Interviewer: The starting design is a nanobody against a putative membrane protein from Clostridia, possibly one domain of it.

Target: MSEVSSIGDILAVIVLEEAKSKVAGGAPIFIVWDREEQEKLALLLSRILKAMAHDLENGVFILTRH

Nanobody: QVQLQESGGGLVQAGGSLRLSCAGSGRTDGILTMAWFRQAPGKEREFVSSITLAFNIPVYRDSVKGRFTIARDNAANAVYLQMNSLKPEDTAVYYCAASILNDKQVYWGQGTQVTVSS

Backbone model:
Amino acid sequence: MSEVSSIGDILAVIVLEEAKSKVAGGAPIFIVWDREEQEKLALLLSRILKAMAHDLENGVFILTRH
Amino acid sequence: QVQLQESGGGLVQAGGSLRLSCAGSGRTDGILTMAWFRQAPGKEREFVSSITLAFNIPVYRDSVKGRFTIARDNAANAVYLQMNSLKPEDTAVYYCAASILNDKQVYWGQGTQVTVSS
């Protein structure tokens, strides 16, 4: 299983406000204030965008196209 | 670019209720989230509640769940915080904050004082 090698384009980034300095680039950035908010938004956006959410374990989630 | 104005603070007895409002003005067309923070004297600012406006996703710190409700005002880009069953430990300056989609700048209001007497 090569999930890393099959990761597609980054469609969105969801980041905790305290971690916002850790993100850059052209994907849309969603700044949120709490981990529960981050998890809920990640689930919703993964469904809308038909994407997979990846927790980077530093306050950042990325959503990638399957 | 976005200005936030809090209102509704004041003095209330323990067990009482207050409703805070936060209204945005200026370039409000991209506001993604709005949040309430609070800061008591000598303490760090702490998260209270937030809402992702487009998706109506409310979130609360554990100590206020069941007592506080965040919701958007029908007027665009505004939220309120209904605070019930207030306790002396809820005494703080309450700040409104907002994030904008695709913008790393966040915006803060000037704060409104809430004082809960025992």

How does it sit?

Designer: Every structure and outcome here is computed, from assessing predicted interfaces, and none is measured. Numbering is sequential along each chain, not by an antibody scheme.

Binder Ala35, Phe37, Phe47, Ala97 and Trp108 surround target Trp33. CDR3 hydrogen-bonds to the target's strand backbone at Ile29 and Ile31, while CDR2 covers the target helix around Glu37 and Leu41.

Interviewer: What do Ser99→Thr and Leu101→Pro do?

Designer: Predicted affinity is far lower. Binder Ser99 normally hydrogen-bonds to the backbone of target Ile31, and Leu101 lies against target Phe30. The variant has no reliable pose, but proline may distort the loop along that strand.

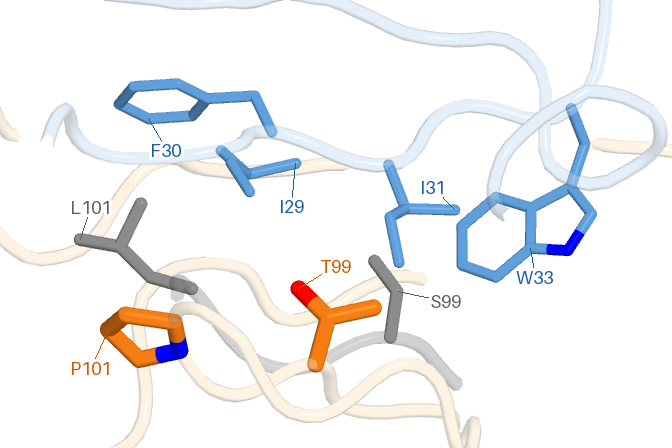
Ser99→Thr and Leu101→Pro near target Phe30 and Ile31, with old side chains gray, new ones orange and target residues blue. Here and below, any dashes link polar atoms that lie close in one sampled model; some don't hold up in repeat predictions, and the text doesn't count them.

Interviewer: And Ser99→Trp with Lys104→Leu?

Designer: They come out far behind in the prediction, with no dependable placement. Tryptophan may crowd the strand, and leucine has no polar tip to replace Lys104, which hydrogen-bonds to the target backbone at Lys20 and Val23.

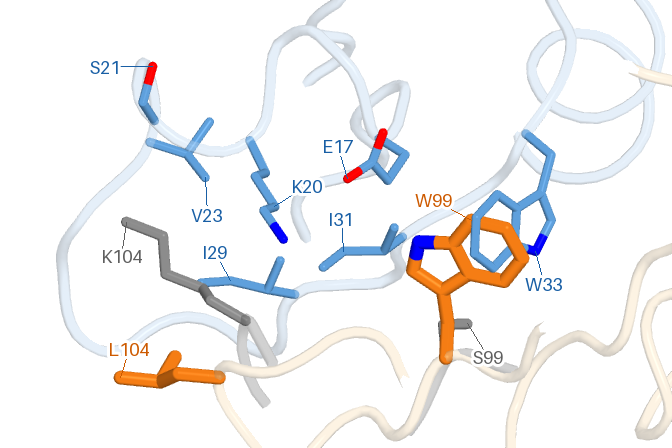
Ser99→Trp and Lys104→Leu, overlaid on the earlier pose, near target Lys20, Val23 and Ile31.

Interviewer: Leu101→Asp and Asn102→Asp?

Designer: Predicted affinity falls sharply, and the pose is uncertain. Charge probably suits target Phe30 poorly, and aspartate lacks the amide with which Asn102 can donate a hydrogen bond to target Ile29's backbone.

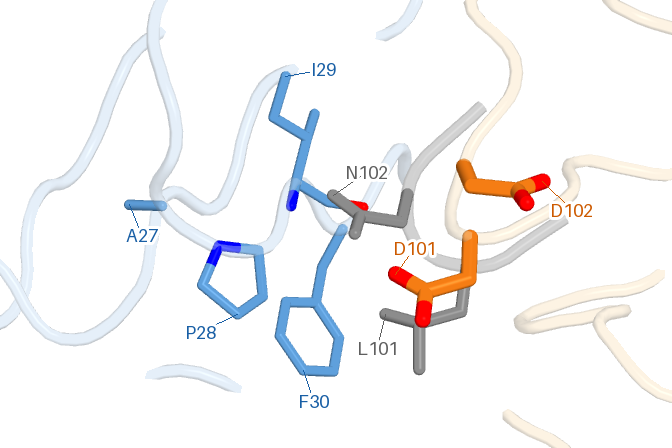
Leu101→Asp and Asn102→Asp, overlaid on the earlier pose, near target Ile29 and Phe30.

Interviewer: What about Phe55→Tyr, Asn102→Ile and Asp103→Met?

Designer: That trial is far behind in the prediction, without a settled pose. Tyrosine adds a hydroxyl where Phe55 meets target Leu41, Leu44 and Leu45, and isoleucine cannot make Asn102's side-chain bond. Asp103 only grazes target Ile31, so I suspect the other mutations.

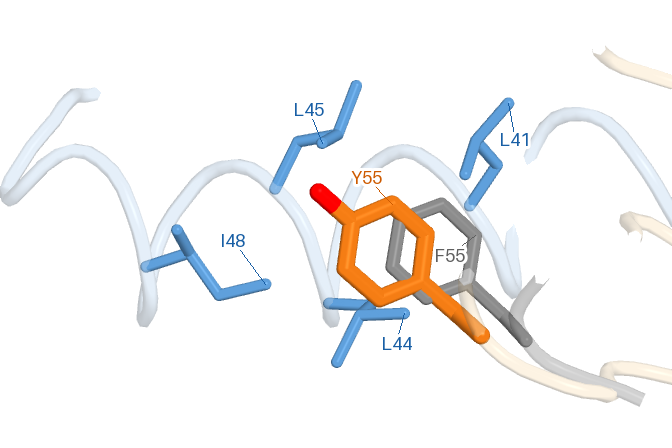
Phe55→Tyr beside target Leu41, Leu44 and Leu45.

Interviewer: Leu32→Asp, Phe55→Met and Asp103→Glu?

Designer: Predicted affinity is much lower, and the new contacts are unclear. Binder Leu32 rests on target Phe30, so charge there is a plausible cost, as is losing the ring against the target's leucines.

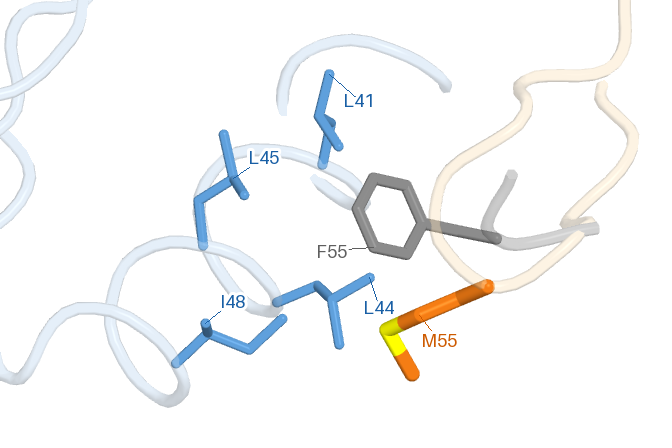
Phe55→Met, overlaid on the earlier pose, beside target Leu41, Leu44 and Leu45.

Interviewer: Ala98→Thr with Ser99→Gln?

Designer: The pair lands far behind in the prediction, with no trustworthy pose. Ala98 merely brushes target Trp33, while glutamine may be too long to reproduce serine's bond to target Ile31.

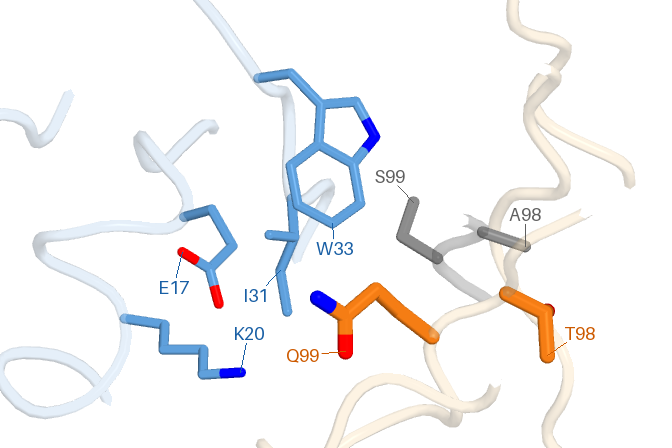
Ala98→Thr and Ser99→Gln near target Ile31 and Trp33.

Interviewer: Leu32→Phe, Ser50→Tyr and Asn102→Gly?

Designer: Predicted affinity drops steeply, and placement is unresolved. Ser50 touches target Trp33 and bonds to target Glu37, where tyrosine may not fit. Enlarging Leu32 or removing Asn102's amide could also contribute.

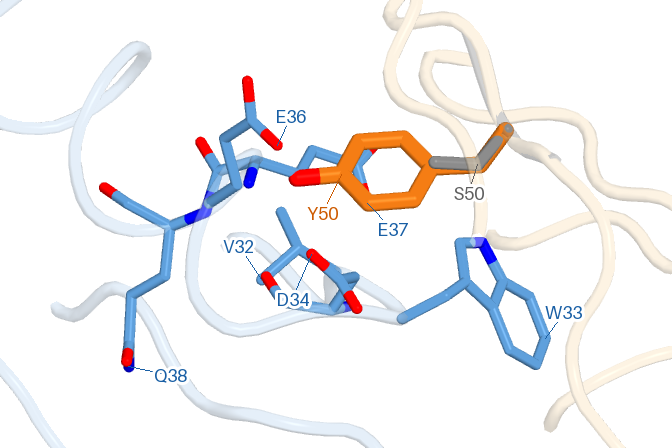
Ser50→Tyr, overlaid on the earlier pose, near target Trp33 and Glu37.

Interviewer: Ile100→Lys with Val106→Ser?

Designer: This comes out ahead of the start in the prediction and becomes the incumbent. Val106 lies against target Glu17, Ile31 and Trp33, whereas serine hydrogen-bonds to target Glu17 and Lys20, suggesting a hydroxyl suits that charged patch. Ile100 scarcely reaches target Ile29, and lysine makes no lasting contact, though it could still contribute.

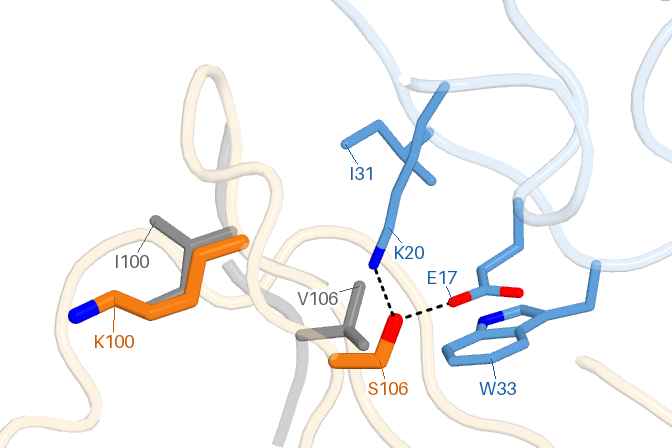
Ile100→Lys and Val106→Ser, with target Glu17, Lys20, Ile31 and Trp33.

Interviewer: Leu32→Met and Pro58→Leu?

Designer: Predicted affinity is higher, so both join the incumbent. Methionine still touches target Phe30, and binder position 58 keeps a backbone bond to target Lys40. The contacts don't explain the gain.

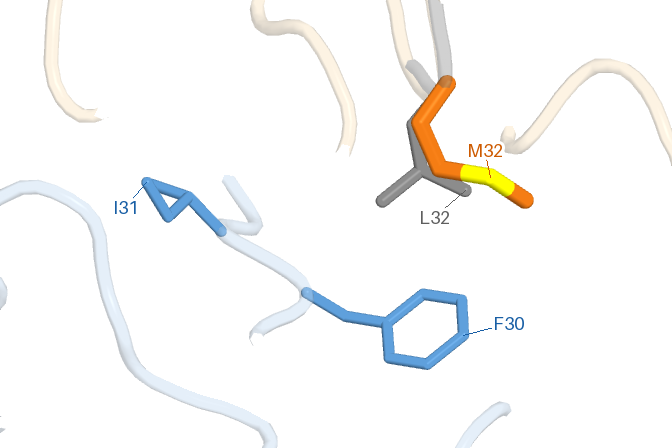
Leu32→Met beside target Phe30 and Ile31.

Interviewer: Thr52→Arg with Ala98→Trp?

Designer: They fall far behind the incumbent in the prediction, with no credible pose. Thr52 hydrogen-bonds to target Glu37. Arginine offers a complementary charge but may be too long, and tryptophan may crowd CDR3.

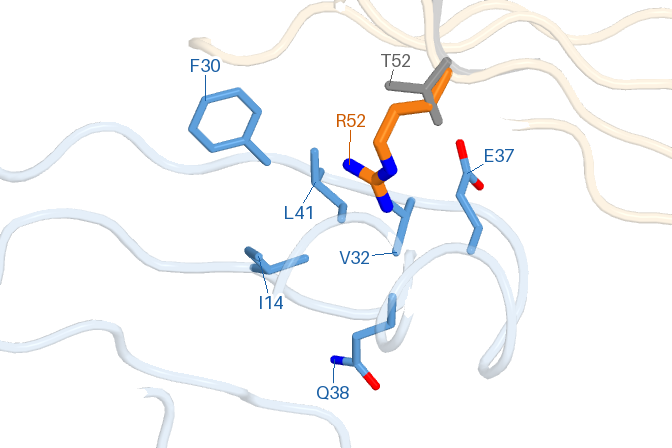
Thr52→Arg, overlaid on the earlier pose, near target Glu37 and Leu41.

Interviewer: Thr33→Met and Ala97→Trp?

Designer: Predicted affinity is far lower, and the arrangement is uncertain. Both original residues touch target Trp33, and Thr33 also bonds to target Glu37. Larger replacements probably take up the space the target's ring needs.

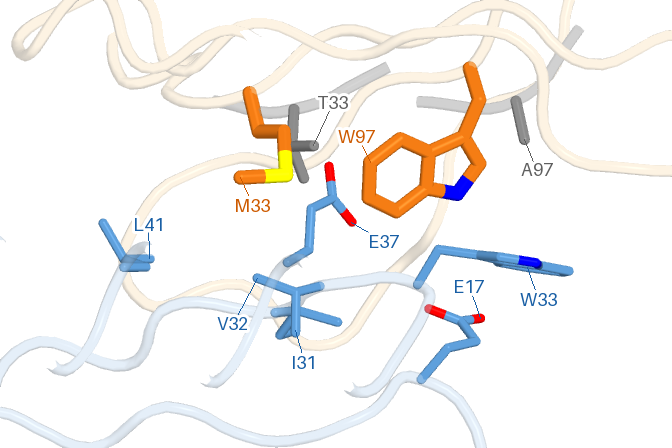
Thr33→Met and Ala97→Trp around target Trp33 and Glu37.

Interviewer: How about Thr33→Asn with Ser99→Thr?

Designer: That comes out behind in the prediction. Asparagine hydrogen-bonds to target Trp33 and Glu37 but loses threonine's packing against the ring. Thr99 keeps serine's contacts with target Ile31 and Trp33. The lost packing or the added methyl could be responsible.

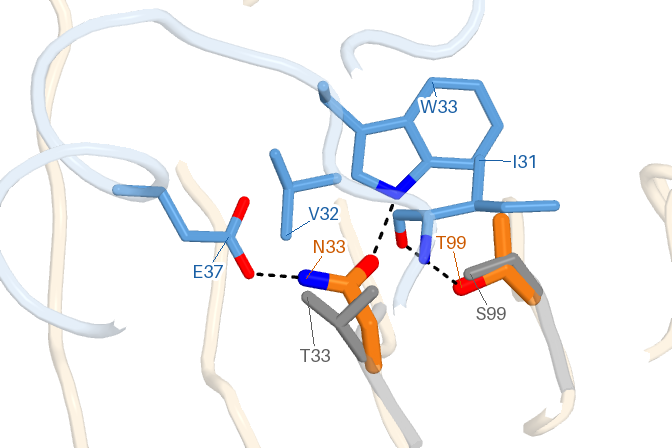
Thr33→Asn and Ser99→Thr near target Ile31, Trp33 and Glu37.

Interviewer: Met32→Leu, Thr33→Asn and Leu101→Ile?

Designer: Predicted affinity rises, making this the incumbent. Here Asn33 bonds to target Trp33, Glu37 and the Ile31 backbone while also lying against the ring. Binder positions 32 and 101 still cover target Phe30, though Ser50 loses its bond to target Glu37, and Leu58 its bond to target Lys40. Asparagine may fit better alongside Ser99 than Thr99, but no mutation is isolated.

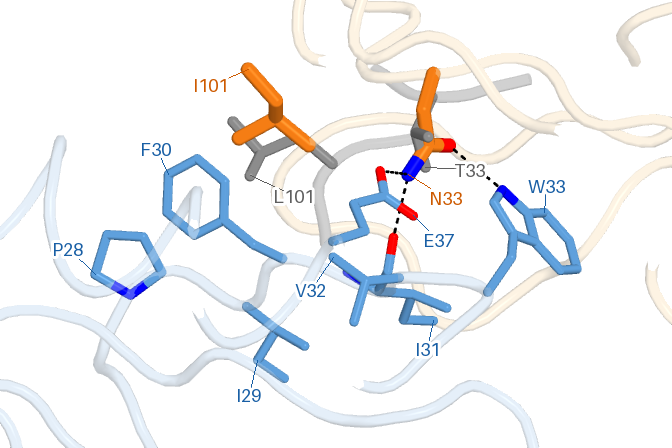
Thr33→Asn and Leu101→Ile near target Phe30, Ile31, Trp33 and Glu37.

Interviewer: Asn33→Ala with Ala97→Lys?

Designer: The prediction puts them far behind, without a reliable pose. Alanine cannot make asparagine's side-chain hydrogen bonds, and lysine likely forces bulk and charge against target Trp33.

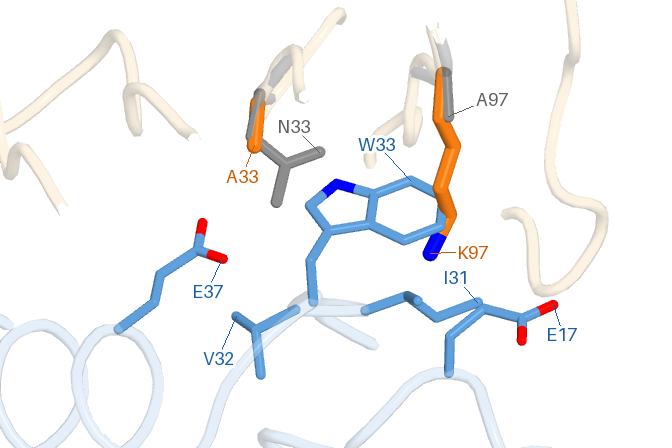
Asn33→Ala and Ala97→Lys, overlaid on the earlier pose, near target Trp33 and Glu37.

Interviewer: Phe55→Tyr and Ser106→Ala?

Designer: Predicted affinity is lower. Tyrosine keeps the contacts with target Leu41 and Leu44, while alanine touches target Glu17 and Trp33 but gives up the bonds to target Glu17 and Lys20. That loss seems the likelier cause, though tyrosine may share the blame.

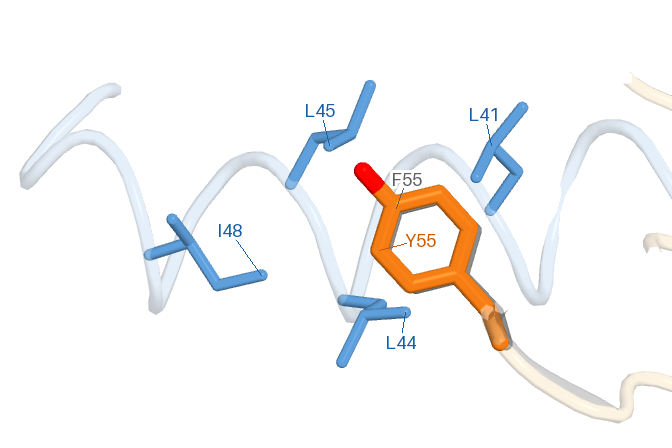
Phe55→Tyr beside target Leu41 and Leu44.

Interviewer: Lys104→Asn and Ser106→Gly?

Designer: They come out far behind in the prediction. Lys104's bonds to target Lys20 and Val23 disappear, as do its packing against target Ile29 and Ser106's bonds. Both replacements only skim the target, presumably leaving this end of CDR3 unanchored.

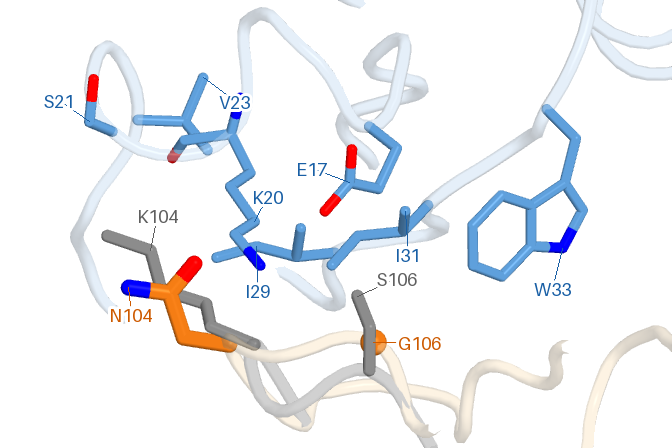
Lys104→Asn and Ser106→Gly near target Glu17, Lys20 and Val23.

Interviewer: Lys100→Leu with Asn102→Tyr?

Designer: Predicted affinity is much lower. Binder position 100 has little contact either way. Tyrosine leans on target Pro28 but loses Asn102's backbone and side-chain bonds to target Ile29, suggesting that packing cannot replace the strand pairing.

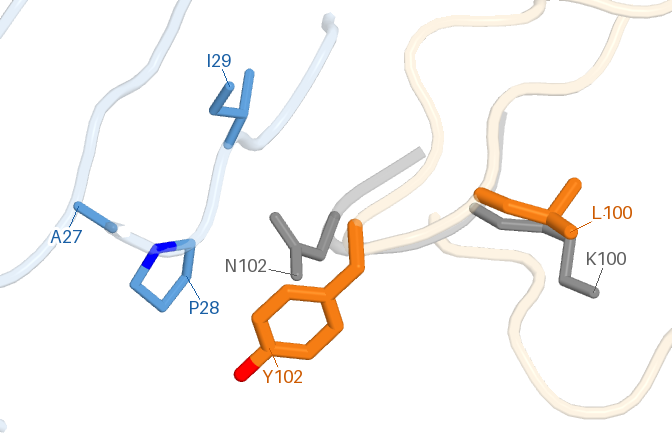
Lys100→Leu and Asn102→Tyr, with target Pro28 and Ile29.

Interviewer: Which design is best overall?

Designer: The incumbent carrying Thr33→Asn, Pro58→Leu, Ile100→Lys, Leu101→Ile and Val106→Ser. It has a confidently modelled interface and far higher predicted affinity than the start.

Its sequence: QVQLQESGGGLVQAGGSLRLSCAGSGRTDGILNMAWFRQAPGKEREFVSSITLAFNILVYRDSVKGRFTIARDNAANAVYLQMNSLKPEDTAVYYCAASKINDKQSYWGQGTQVTVSS

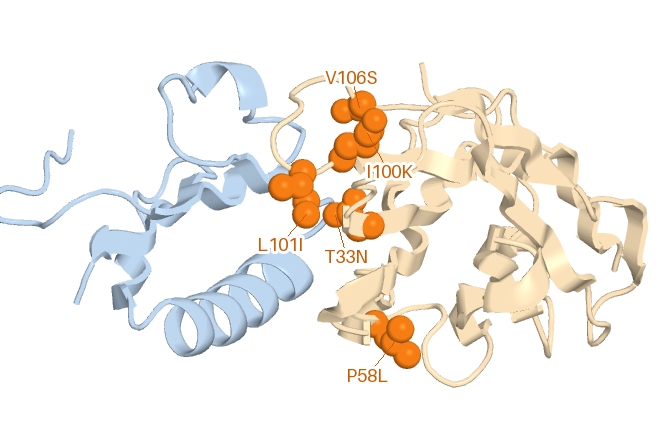
The whole complex, with the target pale blue, the binder pale orange and side chains differing from the start as orange spheres.

Interviewer: What does this target want from a binder?

Designer: The predictions favor a pocket for target Trp33, lined by aromatic Phe37, Phe47 and Trp108 and kept open by small Ala35 and Ala97. They favor compact hydrogen-bonding residues at binder positions 33, 99 and 102 along the target strand, with Thr52 facing target Glu37. Lys104 and Ser106 suit the polar groups around target Glu17, Lys20 and Val23. Nonpolar side chains at binder positions 32 and 101 cover target Phe30, and Phe55 covers the helix's leucines.

Because the mutations come in groups, individual preferences remain inferences. Still, the predictions argue against bulk at binder positions 50, 52, 97 and 99, charge against target Phe30, proline at binder position 101, and giving up CDR3's hydrogen bonds.